# Mutating a nanobody against an ASCH domain protein

The surface this nanobody covers belongs to an ASCH domain-containing protein from Exiguobacterium. It is built mostly of helices and neighbouring loops, and it mixes aromatic and aliphatic side chains with several acidic ones and a lysine.

Target sequence: MLHNMGLYEEPFHSIQTGKKVIEIRLNDQKRQAIKVDDLIEFKNLSNGEQLTVRVTKRETFKDFQSLYEKISLEAIDCIGWSMPELLKSTYAIYLKEAEQQFGALALTIEIIE

Starting nanobody: EVQLVESGGGVVQPGGSLRLSCAASGFTLRNHIMSWVRQAPGKGPEWVSSINSIFGGLMYADSVKGRFTISRDNSKNTLYLQMNSLRPEDTALYYCAKDLLPGEPFTRSSQGTLVTVSS

Predicted starting complex, target first:
Amino acid sequence: MLHNMGLYEEPFHSIQTGKKVIEIRLNDQKRQAIKVDDLIEFKNLSNGEQLTVRVTKRETFKDFQSLYEKISLEAIDCIGWSMPELLKSTYAIYLKEAEQQFGALALTIEIIE
Amino acid sequence: EVQLVESGGGVVQPGGSLRLSCAASGFTLRNHIMSWVRQAPGKGPEWVSSINSIFGGLMYADSVKGRFTISRDNSKNTLYLQMNSLRPEDTALYYCAKDLLPGEPFTRSSQGTLVTVSS
């Protein structure tokens, strides 16, 4: 199945260059539909460029802190980031109430093209 | 030690453009939410724009959307604000801020750079 998602320039570039091989999201209803071997087409929201990946692994976590403790920070292009830095950036986007309701999602991805 | 140094302000006519810079030292700019905040004479601080590396990309206050562009050069550890179509109400002292979200209190830690838009 093919899913469409938007990314801003920095995370898009990190995936494009192979520095980021895990995509992180809230495990909301839209993301719950994503399965291993599905395709994701990312669209760079700044310039419209597109990038297609295949989902190779799906992991769910009760919260983002548990996710960051478990996954490689190198895999999300966050070498040297501290836990407070990671969480501040995360909660700028996601409400803690939504995190409690849905949990966090890590998708391991590989570039198709 | 953490330092933020703003520059690029000046006097410009309505409709003009300016580019503000914020040189950061003592921390890796990419690892933080970075924001521009402005304070007009006689008013409280107003959040203008933010940039977030992991998820959020770019955010703008409604009053500047379409006219201002936040960006950064991670290799130079420098944040930018491109301001186009400037209006008199954009006149303010502009600050960059580390780890500031919209709605959070702003604590001044730098001199800022003054932008004056007047005919």
């Amino acid at each position: 199945m093919l899913h469409n998602m938007g990314l801003y320039e920095e995370p898009f570039h990190s995936i494009q260059t192979g520095k980021k091989v895990i995509e992180i999201r809230l495990n909301d209803q839209k993301r719950q539909a994503i399965k291993v071997d599905d395709l994701i087409e990312f669209k760079n929201l700044s310039n419209g460029e597109q990038l297609t990946v295949r989902v190779t692994k799906r992991e769910t976590f009760k919260d983002f802190q548990s996710l960051y403790e478990k996954i490689s920070l190198e895999a999300i292009d966050c070498i040297g980031w501290s836990m407070p830095e990671l969480l501040k950036s995360t909660y700028a986007i996601y409400l803690k109430e939504a995190e409690q309701q849905f949990g966090a999602l890590a998708l391991t991805i590989e570039i198709i093209e | 030690e953490v330092q933020l140094v703003e520059s690029g302000g000046g006097v410009v006519q309505p409709g003009g453009s300016l580019r503000l810079s914020c040189a950061a030292s003592g921390f890796t700019l990419r690892n933080h939410i970075m924001s521009w905040v402005r304070q007009a004479p006689g008013k409280g601080p107003e959040w203008v724009s933010s940039i977030n590396s992991i998820f959020g990309g770019l955010m703008y206050a409604d009053s500047v959307k379409g006219r201002f562009t936040i960006s950064r050069d991670n290799s130079k550890n420098t944040l930018y604000l491109q301001m186009n179509s400037l209006r008199p109400e954009d006149t303010a002292l502009y600050y960059c801020a580390k780890d500031l979200l919209p709605g959070e209190p702003f604590t001044r830690s730098s001199q800022g750079t003054l932008v004056t838009v007047s005919s």

All structures here are computer models, and every effect on binding is predicted from them rather than measured. A script makes each candidate by mutating the reference, meaning the best design so far. Residues are numbered sequentially along each chain, not by an antibody scheme.

## Ile54Leu

The nanobody's Ile54 rests against the target's Cys78, Trp81, Leu86 and Ser89. What does Ile54Leu do to predicted affinity? It raises it, and this candidate becomes the reference.

Leucine keeps Trp81, Leu86 and Ser89 and lets go of Cys78. With no new partner to explain the gain, the likely cause is shape: leucine branches farther from the backbone and may fit this largely hydrophobic patch more comfortably.

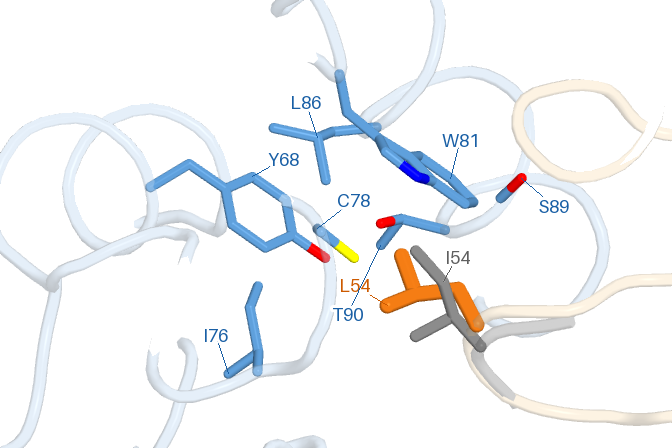
Ile54Leu, with the old side chain in gray, the new one in orange and target residues, including Trp81, Leu86 and Ser89, in blue. Only one of the repeated predictions is pictured each time, with dashes for its possible hydrogen bonds; a bond that most other predictions lack is treated as absent in the text.

## His32Tyr

His32 of the binder lies against the target's Glu85 and hydrogen-bonds to it. Is His32Tyr an improvement on the reference? No, it is a predicted step backward, so histidine stays.

Tyrosine makes the same kinds of contact with Glu85, and the binder's Phe55 gains one with the target's Ser89. These contacts do not explain the loss.

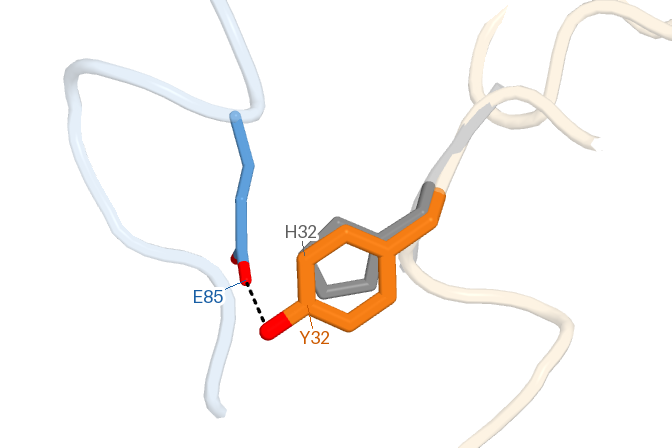
His32Tyr beside the target's Glu85.

## Asn31Arg

The binder's Asn31 hydrogen-bonds to the target's Trp81 and touches both it and Glu85. Is binding gained or reduced with Asn31Arg? Neither: it is predicted to stay about the same, and the reference stands.

Arginine still touches both, forms a salt bridge with Glu85 and hydrogen-bonds to the target's Gly80 backbone, while the binder's Ser53 loses contact with Trp81. The cost of ordering a long, flexible side chain may offset the new bonds.

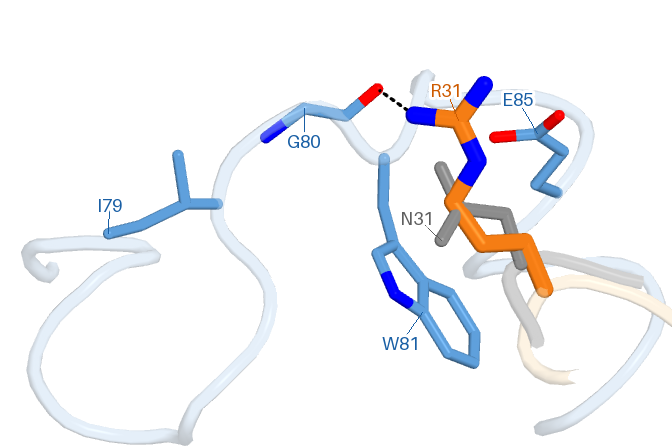
Asn31Arg with the target's Gly80, Trp81 and Glu85.

## Gly57Met

Gly57 of the nanobody only grazes the target's Tyr8. Would Gly57Met make it a poorer binder? No, a better one by prediction, and the mutation is carried forward.

Methionine reaches both Tyr8 and Ile93 on the target, although the binder's Phe55 parts from the target's Ile24. A flexible, nonpolar side chain probably helps by covering surface that glycine leaves bare.

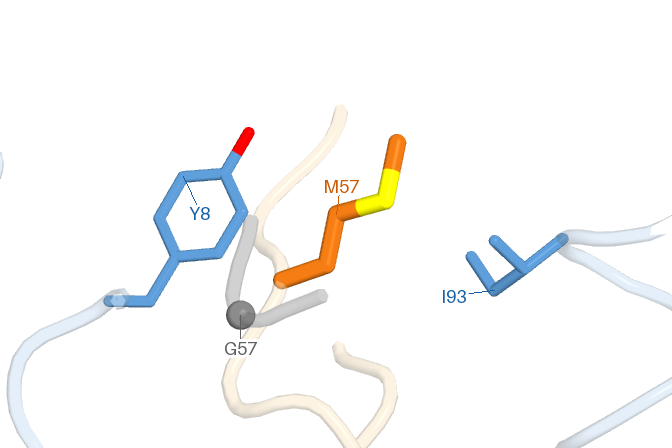
Gly57Met with the target's Tyr8 and Ile93.

## Asn31Ile

In the updated reference, the binder's Asn31 touches and hydrogen-bonds to the target's Trp81 and Glu85. How does Asn31Ile affect binding? Very unfavourably: predicted binding suffers badly, and asparagine stays.

Isoleucine retains only a nonpolar contact with Trp81. Since arginine is tolerated here, the position seems to need a side chain that can make polar bonds.

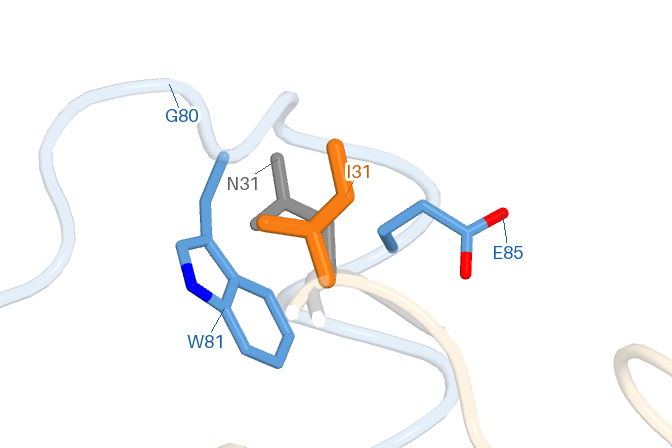
Asn31Ile near the target's Gly80, Trp81 and Glu85.

## Gly56Ala

The binder's Gly56 brushes the target's Tyr8, Glu10 and Pro11. What does Gly56Ala do to computed affinity? It leaves it roughly where it is, and the mutation is not kept.

Alanine meets Pro11. Nearby, the binder's Ile51 replaces Met57 against Tyr8, and its Ile33 and Phe55 pick up the target's Ala92 and Ile24, respectively. There appears to be room for a methyl group, but little reward for it.

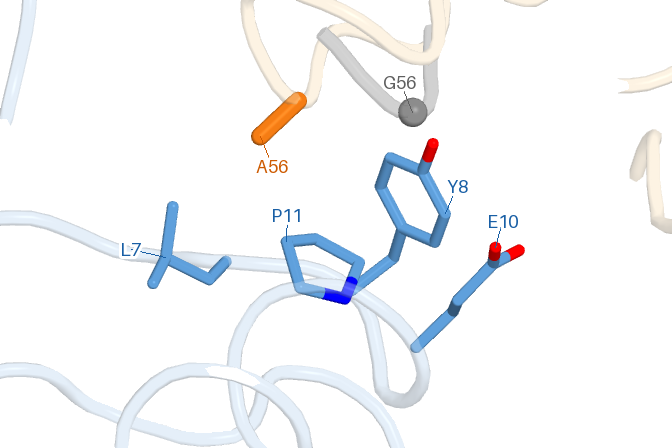
Gly56Ala beside the target's Tyr8, Glu10 and Pro11.

## Leu54Ile

Leu54 of the binder sits against the target's Trp81, Leu86 and Ser89. Is Leu54Ile, which restores the starting residue with Met57 now present, an improvement? No, predicted binding falls back, and leucine remains.

Isoleucine now touches the target's Tyr68, Cys78 and Trp81, but not Leu86 or Ser89. Leucine comes out ahead with or without Met57, which suggests that branching matters even between side chains of equal size.

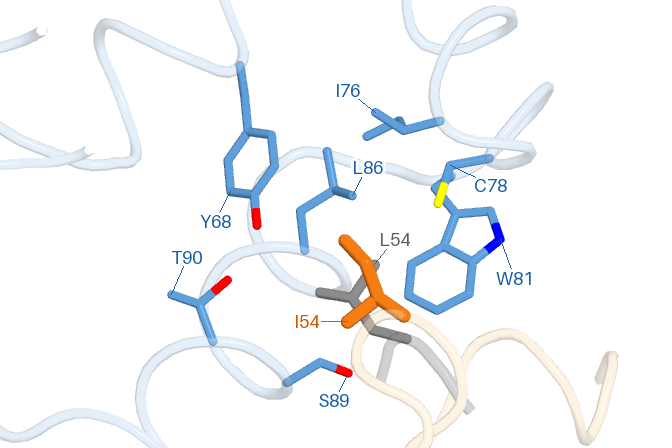
Leu54Ile among the target's Tyr68, Cys78, Trp81, Leu86 and Ser89.

## Leu54Tyr

Leu54Tyr puts an aromatic ring where the binder's leucine meets the target's Trp81, Leu86 and Ser89. Is predicted binding gained or reduced? Reduced, so the reference is unchanged.

Tyrosine keeps Trp81 but otherwise lies against the target's Glu10, Pro11 and Cys78, and hydrogen-bonds to its Ile76 backbone. Neighbouring contacts shift too, with the binder's Phe55 trading the target's Tyr94 for Trp81. The ring may be too large for the space leucine occupies.

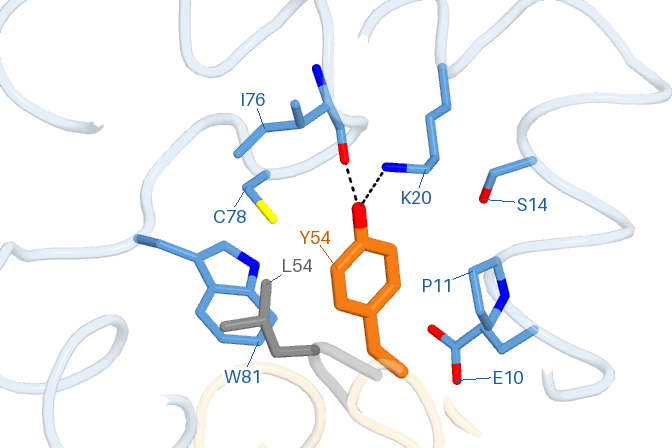
Leu54Tyr with the target's Glu10, Pro11, Ile76, Cys78 and Trp81.

## Asp99Leu

The nanobody's Asp99 makes only glancing contact with the target's Lys88. Suppose Asp99Leu were present: would the binder be poorer? Yes, far poorer in the prediction, and aspartate stays.

Leucine rests on Lys88 and hydrogen-bonds to it through its own backbone, so direct contacts do not account for the drop. One possibility is that a negative charge matters near this lysine; another is that aspartate helps shape its own loop.

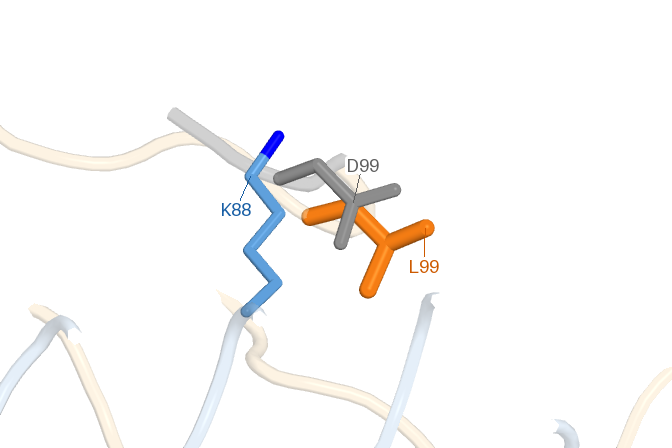
Asp99Leu next to the target's Lys88.

## Ile33Thr

Ile33 of the binder leans on the target's Lys88 and Ser89. What is the effect of Ile33Thr? Neutral: modelled binding is about the same, and the candidate is set aside.

Threonine forms hydrogen bonds with Ser89 and touches the target's Ala92. Among other shifts, the binder's His32 loses its hold on the target's Glu85, so gains and losses may cancel.

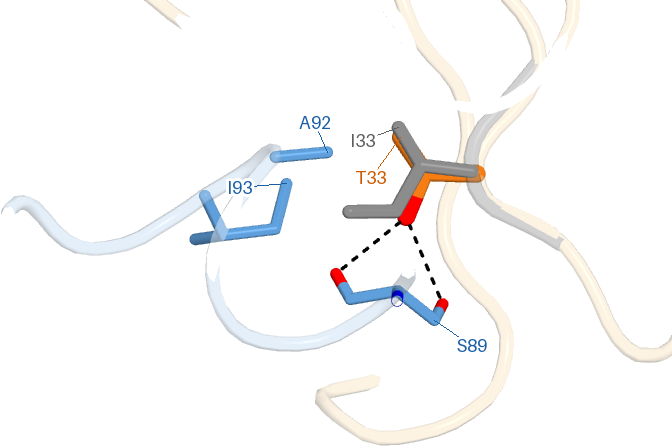
Ile33Thr, with the old binder laid onto the new pose, near the target's Ser89, Ala92 and Ile93.

## Arg30Trp

The binder's Arg30 forms salt bridges with the target's Glu10 and Asp77, hydrogen-bonds to the Asp77 backbone and touches Trp81. What does Arg30Trp do to predicted affinity? It lowers it sharply, so arginine is retained.

Tryptophan manages only a faint contact with Trp81. The likely reason for the loss is that a neutral ring cannot replace a positive charge between two acidic residues.

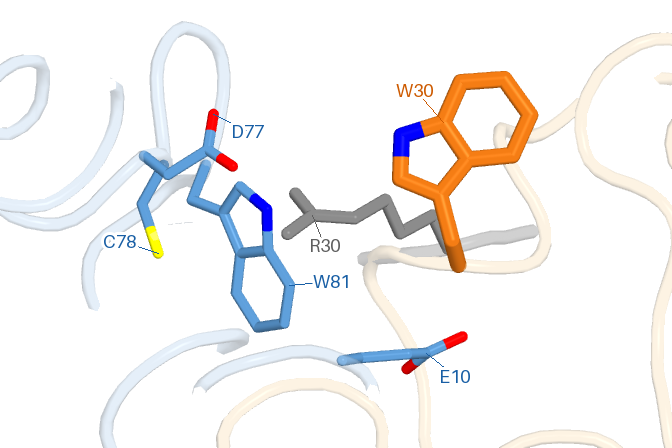
Arg30Trp with the target's Glu10, Asp77 and Trp81.

## Ile33Leu

Ile33Leu moves the branch point of the binder side chain that touches the target's Lys88 and Ser89. Does it improve on the reference? No, it is a large predicted step backward and is dropped.

Leucine leaves both residues for the target's Ala92, and added contacts elsewhere do not rescue it. Threonine also shifts to Ala92 without such a penalty, so a bulky group with no polar atoms may be a poor fit in that direction.

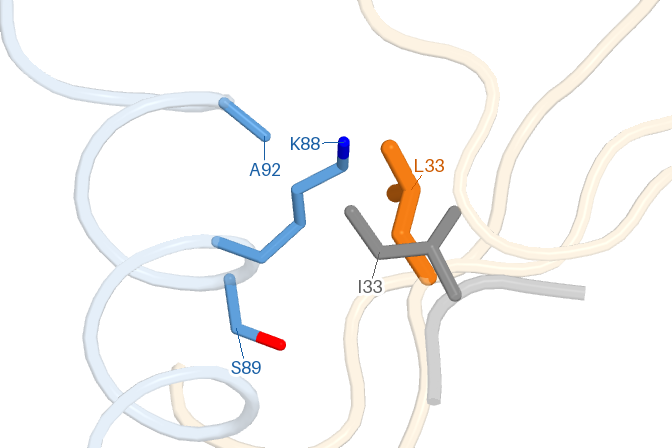
Ile33Leu beside the target's Lys88, Ser89 and Ala92.

## Asn52His

Asn52 of the binder touches the target's Ser89 and hydrogen-bonds to its backbone. Is binding gained or lost with Asn52His? Neither, to judge by the prediction, and asparagine stays.

Histidine lies against the target's Ala92, while the binder's Ser53 and Leu54 backbone take up hydrogen bonds with Ser89. These may compensate for the losses, which include the salt bridge from the binder's Arg30 to the target's Glu10.

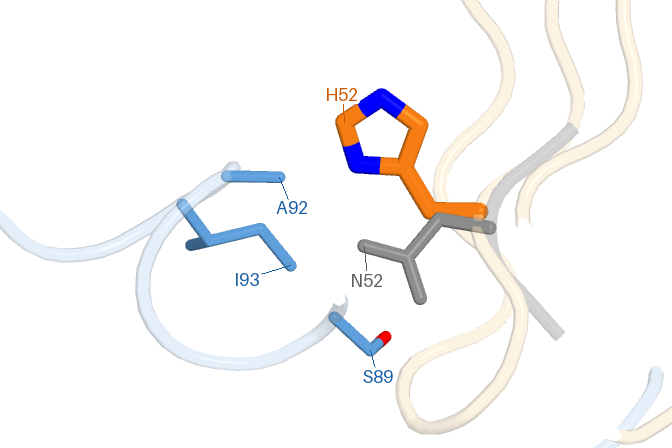
Asn52His near the target's Ser89, Ala92 and Ile93.

## Ile33Asn

Ile33Asn puts an amide in place of the binder's hydrocarbon side chain at the target's Lys88 and Ser89. Would the nanobody bind more poorly? No, it is expected to bind better, and this candidate becomes the reference.

Asparagine touches the target's Ala92. The binder's Asn31 backbone gains a hydrogen bond to Ser89, its Asn52 meets the target's Ile93, and its Ile51 replaces Met57 against the target's Tyr8. The salt bridge from the binder's Glu104 to Lys88 disappears. Because threonine and leucine also reach Ala92, the benefit may come from how a compact polar residue lets its neighbours settle.

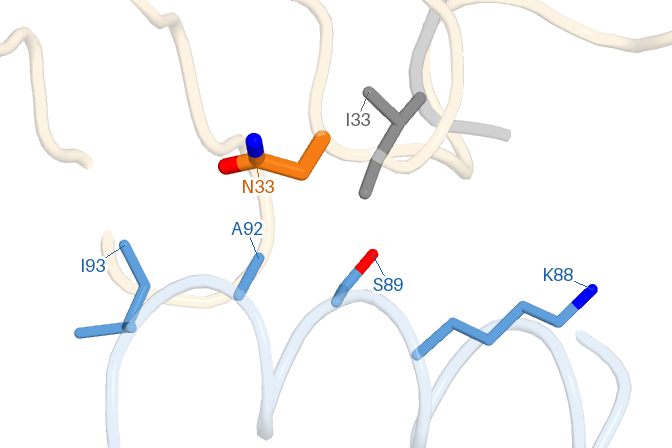
Ile33Asn with the target's Lys88, Ser89, Ala92 and Ile93.

## Leu54Gln

The binder's Leu54 now nestles among the target's Ile24, Trp81, Leu86 and Ser89. How does Leu54Gln affect predicted binding? Unfavourably, so leucine is kept.

Glutamine touches Trp81 and hydrogen-bonds to the target's Tyr68, Ser89 and Thr90, as well as the backbones of Leu86 and Thr90. Burying an amide means stripping away its water, and these bonds probably fail to repay both that cost and the lost hydrophobic contact.

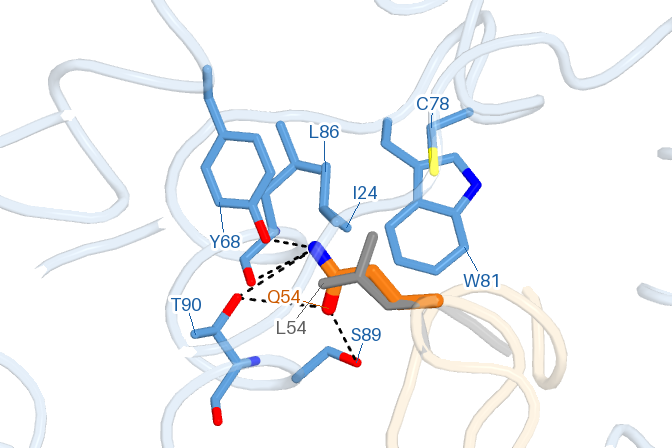
Leu54Gln among the target's Tyr68, Trp81, Leu86, Ser89 and Thr90.

## Gly56Leu

In this reference, the binder's Gly56 shares a backbone-to-backbone hydrogen bond with the target's Tyr8. What does Gly56Leu do to computed affinity? It reduces it, and glycine stays.

Leucine reaches the target's Leu7, Pro11 and Lys20, but the backbone bond is gone. The binder's Ser53 and Arg72 also lose hydrogen bonds to Tyr8, though its Asn52 gains one. Given that alanine is tolerated in an earlier reference, leucine's bulk probably disturbs the loop's close approach.

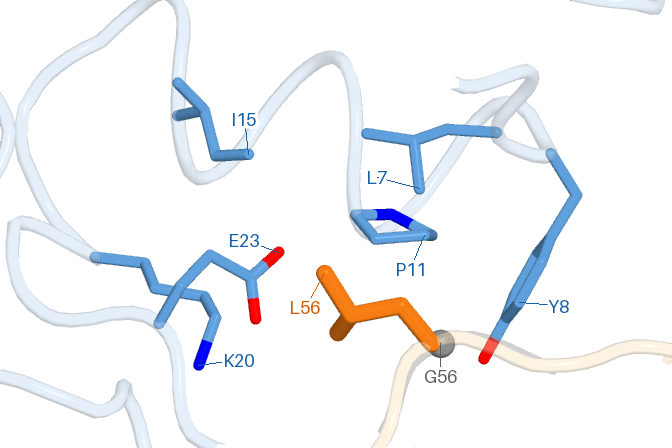
Gly56Leu with the target's Leu7, Tyr8, Pro11 and Lys20.

## Ile33Asn, Ile54Leu and Gly57Met together

The best design carries these three mutations. It is predicted to bind far better than the starting nanobody, and its interface is modelled with confidence.

Final sequence: EVQLVESGGGVVQPGGSLRLSCAASGFTLRNHNMSWVRQAPGKGPEWVSSINSLFGMLMYADSVKGRFTISRDNSKNTLYLQMNSLRPEDTALYYCAKDLLPGEPFTRSSQGTLVTVSS

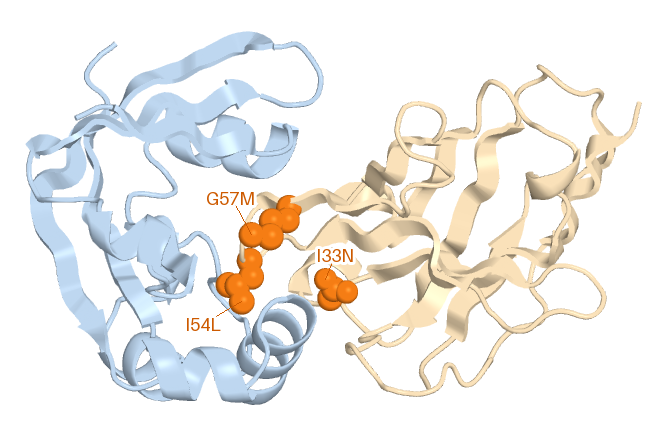
The final complex, with the target in pale blue, the binder in pale orange and the side chains that differ from the start as orange spheres.

## What this target wants from a binder

The predictions favour a hydrophobic centre. The binder's Leu54 fits against the target's Ile24, Trp81 and Leu86, while its Phe55, never varied here, contacts a patch including the target's Phe64, Ile93 and Tyr94. Methionine at binder position 57 extends the cover over Ile93.

Around that centre, they favour polar and charged residues on the binder: Arg30 for the target's Glu10 and Asp77, a hydrogen-bonding side chain at 31 for Trp81 and Glu85, histidine over tyrosine at 32, and asparagine at 33 beside Ala92. The binder's Asp99 is worth keeping near the target's Lys88, and position 56 is best left small.

They argue against hydrophobic replacements at binder positions 30, 31 and 99, leucine at 33 or 56, and isoleucine, tyrosine or glutamine at 54. On this surface, extra contacts alone do not ensure better predicted binding; each side chain's shape and polarity need to suit the patch it faces.